Biochemist: The site on ClpS, the bacterial Clp protease adapter, is a helical surface mixing leucine and alanine with glutamate, arginine and histidine. How does a nanobody cover the greasy parts while accommodating the polar ones?

The target is: MGGMHTEFEESLEELLGEEHEKDHPPLYKVLLHNDDYTTMDFVVEVLVAIFHKTLEEATDIMLSVHRKGVGLCGVYPHEIAESKVEAVTLHARAHGFPLRTTMEKES

The starting nanobody, numbered sequentially rather than by an antibody scheme, is: QLQLVESGGGLVQAGGSLRLSCTASGSPNIMGWFRQGPGKEREFVAVISWSDGKTYYVDSVKGRFTISRDNAKNTLYLQMNSLKSEDTAVYYCAALRYELGGPKMYWGKGTRVTVSS

A model of the two together, with the target as the first chain:
């Protein structure tokens, strides 16, 4: 039962301030990768709790992970993407899952 | 806000041991260690679930490192034995706590471990 929260978004806006360049800062995709051990339910829970997806969105992404080997969790500035990857890793390992999360530059 | 304070880093010869500590200002749900070696990205080391004590380790430290907790002191430990030069890194304490709006990640400032050959 994850939720949207304004505090995190407000803290990020304060840290980064207004956009300082003519183009947006580089953004990073956060990706989940399939494995033989992490359950589909856990993937959905991660997407809702950490990436703030609706249940429908999380289910669609989980099916992409299962069927295509990879699912896109979201696109974020570098620091937020890195924080999301680390949070997923810590959460998954604490539950005994080897779930692999990566980030890569968009475009 | 959960505050995390690490201690126990230092200089040690290969084959030696160190014990890291991290004291939390309140109860987390999950705590663990990450490390960042010279020129490398920060990587997961070990995690412990605060409620049931289950642990998980990255393969490179299994059998050498032991993560543990003391719930009464809100303190996380990492016992590092048989240290190798590749264990040289800044070690970061991390915690996940379930809050309004979902889980929130907290970090310590890090403690440096240098393993000399």
């Amino acid at each position: 039962m994850g939720g949207m929260h304004t505090e995190f978004e407000e803290s990020l806006e304060e840290l980064l301030g207004e956009e300082h360049e003519k183009d947006h800062p580089p953004l990073y995709k956060v990706l989940l990768h399939n494995d033989d051990y992490t359950t589909m339910d856990f993937v959905v829970e991660v997407l809702v709790a950490i990436f703030h997806k609706t249940l429908e969105e999380a289910t669609d992404i989980m099916l992409s992970v299962h069927r295509k080997g990879v699912g896109l969790c979201g696109v974020y500035p570098h620091e937020i993407a890195e924080s999301k990857v680390e949070a997923v890793t810590l959460h998954a390992r604490a539950h005994g899952f080897p779930l692999r999360t990566t980030m890569e530059k968009e475009s | 806000q959960l505050q995390l304070v690490e201690s126990g880093g230092g200089l040690v010869q290969a084959g030696g041991s160190l014990r890291l500590s991290c004291t939390a200002s309140g109860s987390p749900n999950i705590m663990g260690w990450f490390r960042q070696g010279p020129g490398k990205e920060r990587e997961f080391v070990a995690v412990i679930s605060w409620s049931d004590g289950k642990t998980y380790y990255v393969d490179s430290v299994k059998g050498r490192f032991t993560i543990s907790r003391d719930n009464a002191k809100n303190t996380l430990y990492l016992q590092m034995n048989s240290l190798k030069s590749e264990d040289t890194a800044v070690y970061y304490c991390a915690a996940l706590r379930y809050e309004l709006g979902g889980p929130k990640m907290y970090w310590g400032k890090g403690t440096r471990v240098t393993v000399s050959s």

Structural biologist: We can compare mutants, each against the working design, the best so far. All structures and effects on binding come from a predictive model's assessment of the interface, and none is measured.

Biochemist: What does Ile30Glu/Val47Met do to the binder?

Structural biologist: Computed binding goes down sharply. Both original residues lie against target Leu90 and Ala94, and the mutant has no reliable pose. Burying a glutamate there is probably costly, though methionine may contribute.

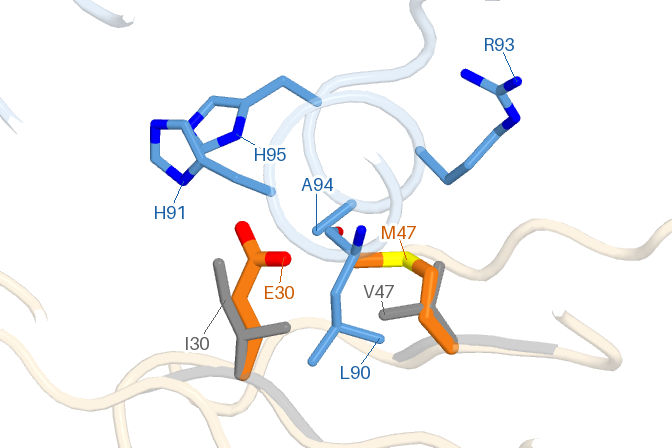
Ile30Glu/Val47Met on the earlier pose near target Leu90 and Ala94, with old side chains gray, new ones orange and target residues blue. These views use one predicted model apiece and draw its polar contacts as dashes; the discussion ignores those that don't recur across predictions.

Biochemist: And Ala94Tyr/Gly101Ser, involving the binder's own Ala94?

Structural biologist: It is far inferior by the score. The alanine only grazes target Leu90, and the glycine target His52. No convincing complex remains, perhaps because these positions lack room for larger residues.

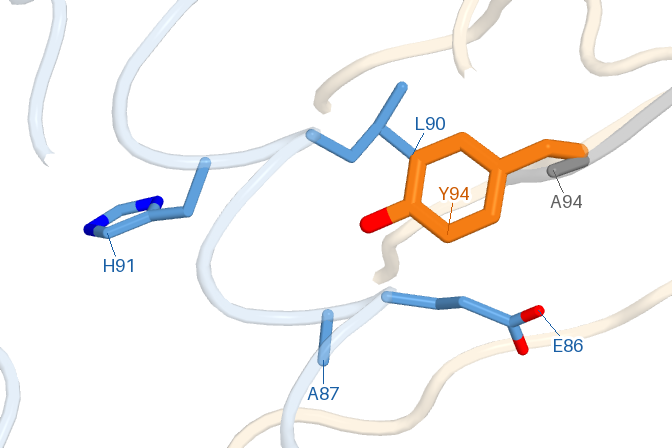
Binder Ala94Tyr on the earlier pose, near target Ala87 and Leu90.

Biochemist: What about more aromatic surface, with Leu96Phe/Tyr98Trp?

Structural biologist: That is predicted to destabilize the complex greatly. Binder Leu96 rests on target Leu90 and His91, and Tyr98 shares that histidine. The larger rings may not fit, but their placement is uncertain.

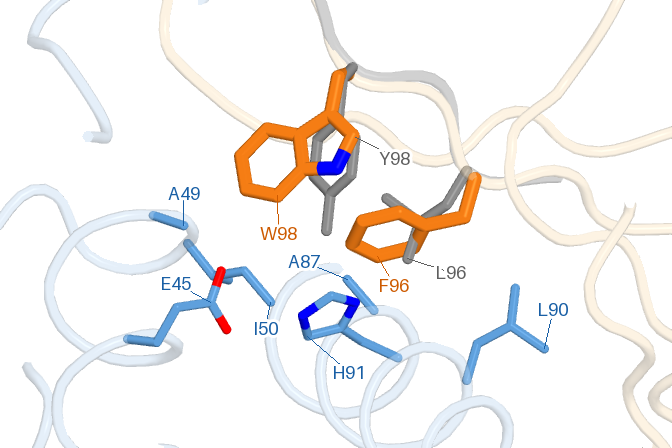
Leu96Phe/Tyr98Trp on the earlier pose, near target Leu90 and His91.

Biochemist: How does Ile30Phe/Tyr56Trp fare?

Structural biologist: Computed binding drops steeply. Originally, binder Ile30 covers target Leu90, His91 and Ala94, while Tyr56 leans on target Arg93. The mutant cannot be placed confidently, possibly through crowding at either position.

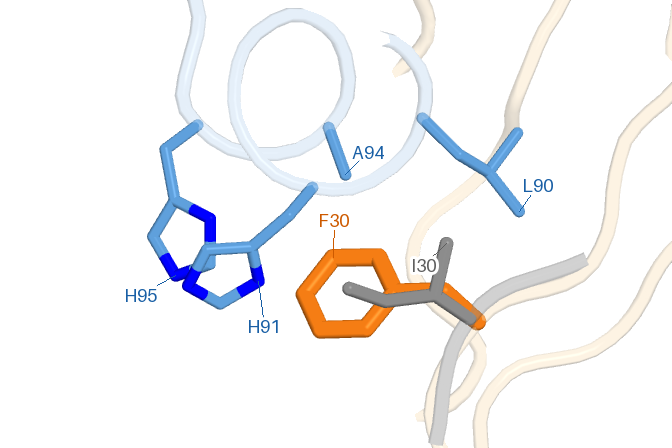
Ile30Phe on the earlier pose, near target Leu90, His91 and Ala94.

Biochemist: And Asn29Asp/Met105Leu?

Structural biologist: It is inferior by the score, and the binder sits differently. Met105 lies against target Glu86, Ala87 and Leu90, whereas Leu105 meets target Leu15 and Leu16. Binder residue 29 goes from no steady contact to brushing target Tyr76. Either mutation could drive the move.

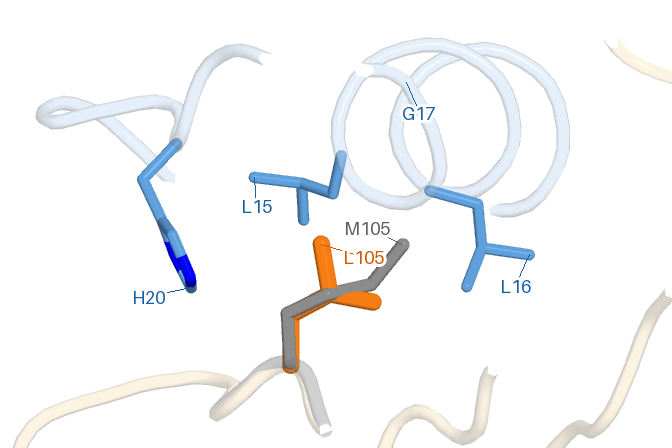
Met105Leu near target Leu15 and Leu16, with the old binder overlaid on the new pose.

Biochemist: What if two glycines gain side chains, in Gly32Tyr/Gly101Gln?

Structural biologist: The prediction is strong destabilization. The glycines skim target Leu90 and His52, respectively, and the mutant has no dependable pose. Their small size or backbone freedom may matter.

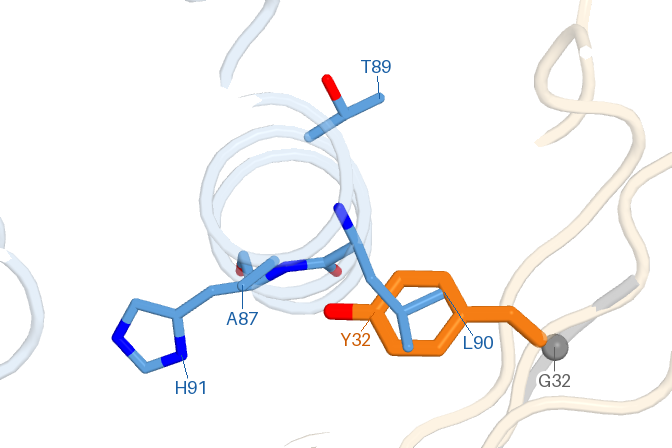
Gly32Tyr on the earlier pose, near target Leu90.

Biochemist: What happens with Val47Pro/Gly101Ser?

Structural biologist: Computed binding falls a long way. Binder Val47 nestles against target Leu90, Arg93 and Ala94, and no clear arrangement survives the change. Proline may distort the strand, although serine, replacing the glycine beside target His52, is also suspect.

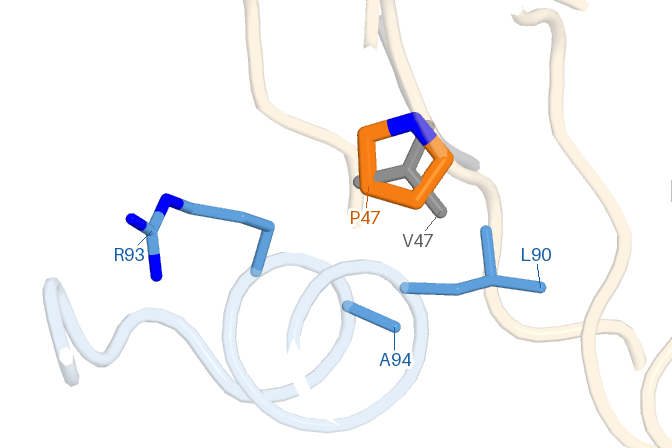
Val47Pro with target Leu90, Arg93 and Ala94.

Biochemist: And Ser49Arg/Met105Leu?

Structural biologist: It is superior by the score and becomes the working design. Ser49 hardly reaches target Ala94, but the longer arginine hydrogen-bonds to that residue's backbone, a plausible source of the gain. Leu105 keeps target Glu86 and Ala87 while giving up Leu90, and binder Pro103 picks up target Ile50. Neither mutation is isolated, but Leu105 evidently need not displace the binder.

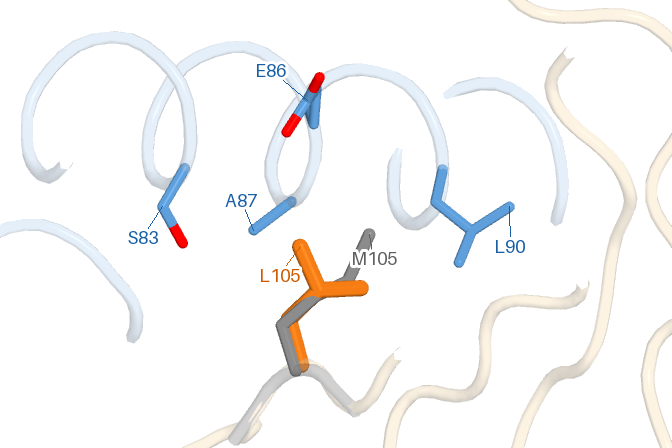
Met105Leu with target Glu86, Ala87 and Leu90.

Biochemist: On that background, what does Val47Leu/Tyr98Lys do?

Structural biologist: It is predicted to destabilize the complex severely, leaving no trustworthy pose. Leucine may fit poorly where valine meets target Leu90, Arg93 and Ala94, and lysine replaces the ring against target His91 with a flexible, charged chain.

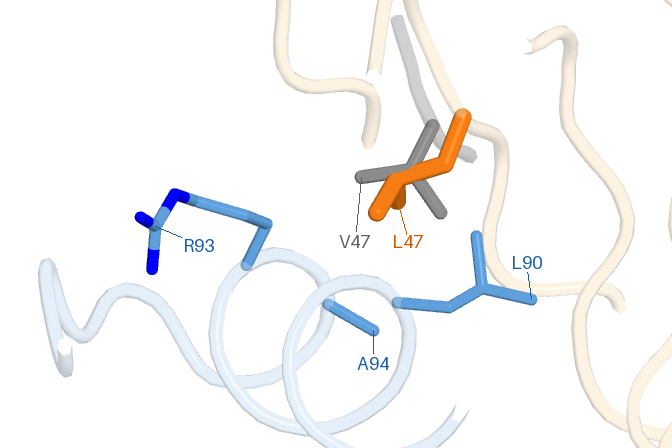
Val47Leu with target Leu90, Arg93 and Ala94.

Biochemist: How about Arg49Ser/Leu96Ile?

Structural biologist: Computed binding goes far down, and the pose becomes uncertain. Serine removes the arginine that bonds to target Ala94. Isoleucine branches nearer the backbone than leucine, which could spoil the fit against target Leu90 and His91.

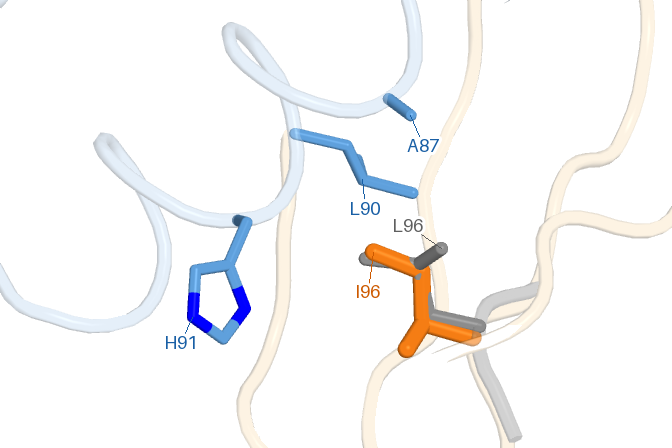
Leu96Ile with target Ala87, Leu90 and His91.

Biochemist: And Ile30His/Tyr56Trp?

Structural biologist: By the score it is much inferior, with no settled placement. Polar histidine may suit target Leu90 and Ala94 less than isoleucine does, but tryptophan again replaces the tyrosine on target Arg93, so the cause is ambiguous.

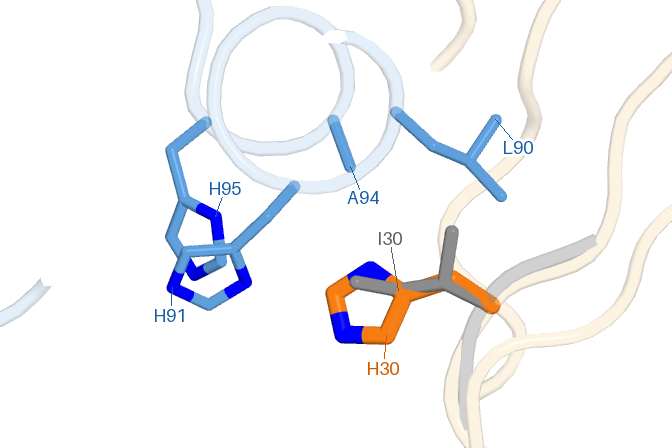
Ile30His on the earlier pose, near target Leu90 and Ala94.

Biochemist: What comes of Arg49Ser/Trp50Leu?

Structural biologist: Computed binding goes up, and both mutations enter the working design. Binder residue 49 trades its hydrogen bond to target Ala94 for a glancing touch, and neither residue at 50 contacts the target steadily, so the contacts don't explain the gain. Serine's acceptability here does cast suspicion on the earlier Leu96Ile.

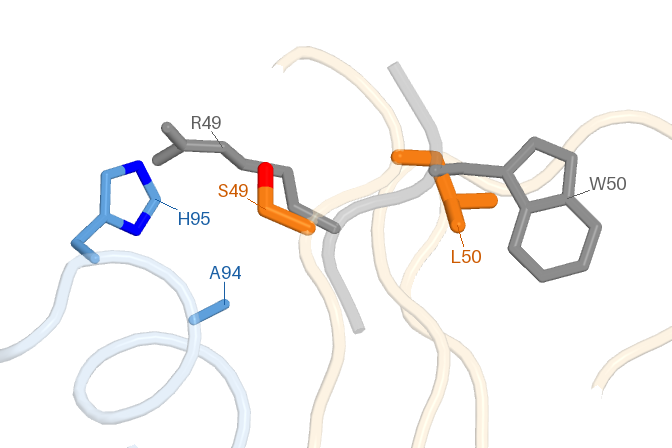
Arg49Ser/Trp50Leu with target Ala94 and His95.

Biochemist: What about Ile30Trp/Val47Ile?

Structural biologist: Heavy destabilization is predicted, without a credible pose. Both original side chains already press on target Leu90 and Ala94, so enlarging them may overfill that space despite keeping it hydrophobic.

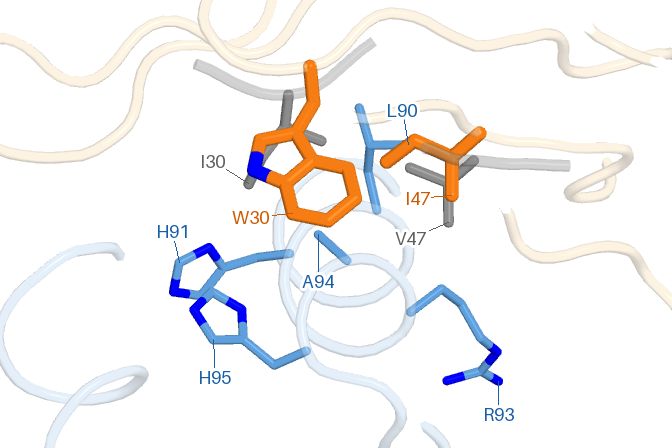
Ile30Trp/Val47Ile with target Leu90, Arg93 and Ala94.

Biochemist: And Gly32Leu/Ser49Ala?

Structural biologist: That mutant is far inferior by the score. Light touches on target Leu90 and Ala94, respectively, give way to an unresolved complex. Like tyrosine before it, leucine at binder position 32 may obstruct close approach.

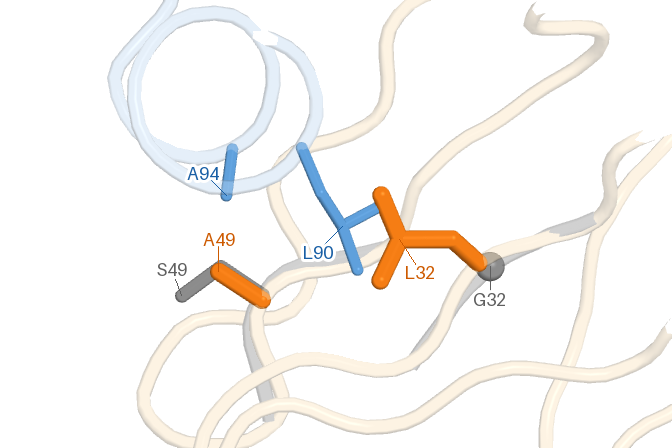
Gly32Leu/Ser49Ala on the earlier pose, near target Leu90 and Ala94.

Biochemist: How does Tyr56Trp/Ala95Tyr compare?

Structural biologist: Computed binding plunges. In the working design, Tyr56 lies against target Arg93 and Gly96, and Ala95 just reaches target Leu90. Added bulk could explain why the mutant lacks a firm pose, though Tyr56Trp never appears alone.

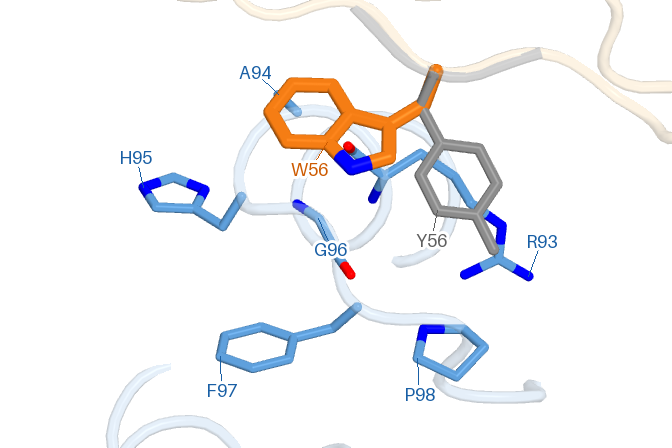
Tyr56Trp on the earlier pose, near target Arg93 and Gly96.

Biochemist: What about smaller residues, with Leu96Gly/Pro103Ala?

Structural biologist: They are predicted to destabilize the complex greatly, and no reliable pose emerges. Binder Leu96 covers target Leu90 and His91, and Pro103 covers target Ala49 and Ile50. Trimming both presumably sacrifices nonpolar contact and loosens the loop.

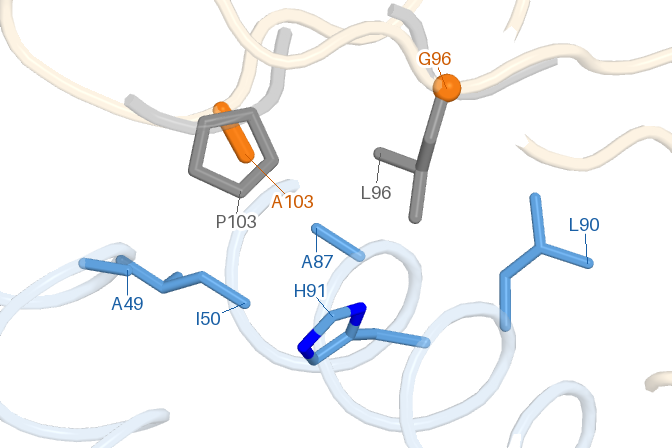
Leu96Gly/Pro103Ala on the earlier pose, near target Ala49, Ile50, Leu90 and His91.

Biochemist: And Ser49Arg/Pro103Leu?

Structural biologist: This pair is predicted to stabilize the complex and joins the working design. Binder residue 49 goes from grazing target Ala94 to resting on His95. Leu103 keeps target Ala49 and Ile50, reaches His91, and forms a backbone-to-backbone hydrogen bond with Ala49, plausibly through the amide hydrogen that proline lacks.

Nearby, binder Tyr98 leaves target His91 to hydrogen-bond with Glu45, binder Gly101 bonds through its backbone to target His52, and binder Leu96 gains target Ala87. Binder Tyr56 loses target Gly96. The loop seems better seated, but the arginine may share the credit.

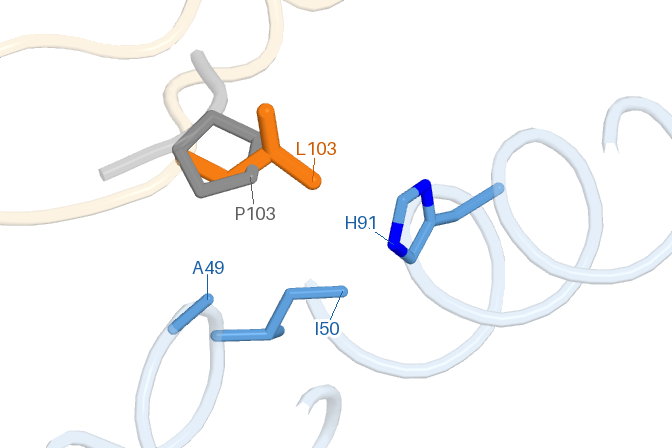
Pro103Leu with target Ala49, Ile50 and His91.

Biochemist: What does Gly32Leu/Ala94His do to that binder?

Structural biologist: It is greatly inferior by the score, with no well-defined pose. Both small residues border target Leu90, again suggesting that this leucine needs the space they leave.

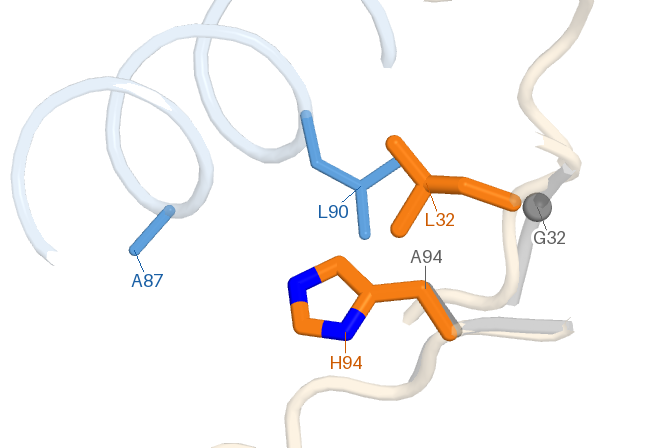
Binder Gly32Leu/Ala94His on the earlier pose, near target Ala87 and Leu90.

Biochemist: And Met31Ile/Leu103Ala?

Structural biologist: Computed binding goes down steeply. Ala103 retains the backbone bond to target Ala49 but loses the packing against Ala49, Ile50 and His91, and binder Tyr98 returns to that histidine. This suggests that leucine's side chain matters beyond the hydrogen bond. Binder residue 31 makes no steady target contact either way, though it could act indirectly.

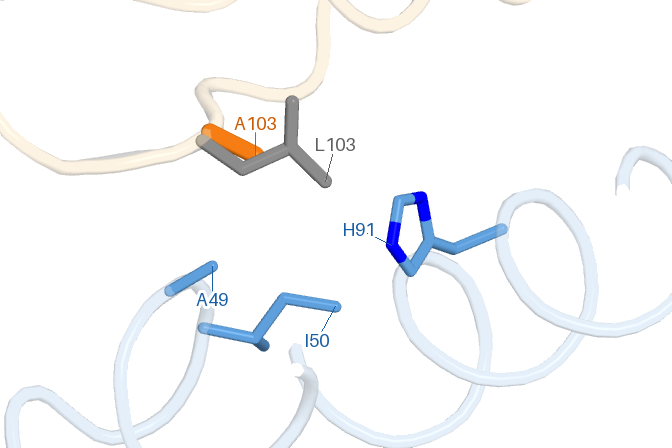
Leu103Ala with target Ala49, Ile50 and His91.

Biochemist: Which design ranks highest overall?

Structural biologist: The one carrying Ser49Arg/Trp50Leu/Pro103Leu/Met105Leu. It is far superior to the start by the score, and its interface is confidently predicted.

Its sequence is: QLQLVESGGGLVQAGGSLRLSCTASGSPNIMGWFRQGPGKEREFVAVIRLSDGKTYYVDSVKGRFTISRDNAKNTLYLQMNSLKSEDTAVYYCAALRYELGGLKLYWGKGTRVTVSS

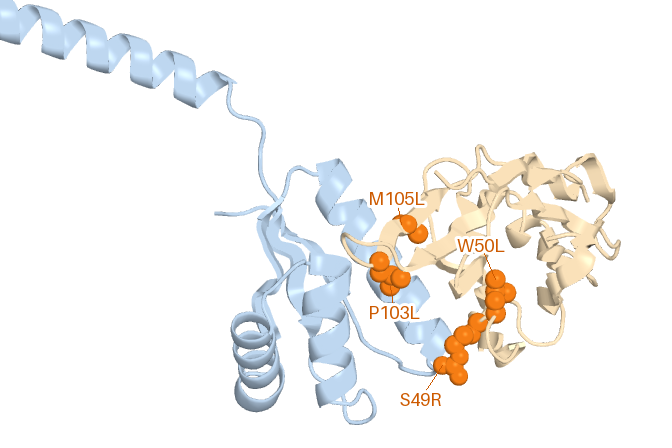
The whole final complex, with the target pale blue, the binder pale orange and side chains that differ from the start as orange spheres.

Biochemist: So what does this target want from a binder?

Structural biologist: The predictions favor a snug nonpolar surround for target Leu90, built from binder Ile30, Val47 and Leu96 and the rings of Phe34 and Phe44. Target Glu86 takes a salt bridge from binder Arg42 and packing from Leu105 and Trp107, while target Arg93 lies against binder Tyr56.

They also favor leucine at binder position 103, spanning target Ala49, Ile50 and His91 with its backbone free to hydrogen-bond. Around it, binder Tyr98 and Gly101 supply hydrogen bonds to target Glu45 and His52. Binder Arg49 suits target His95, although serine is tolerated there.

They argue against bulk at binder positions 32, 94 and 95, charge or rings at 30, reshaping 47 or 96, tryptophan at 56, replacing Gly101, and alanine at 103. Because the mutations come in pairs, each single-position preference remains an inference.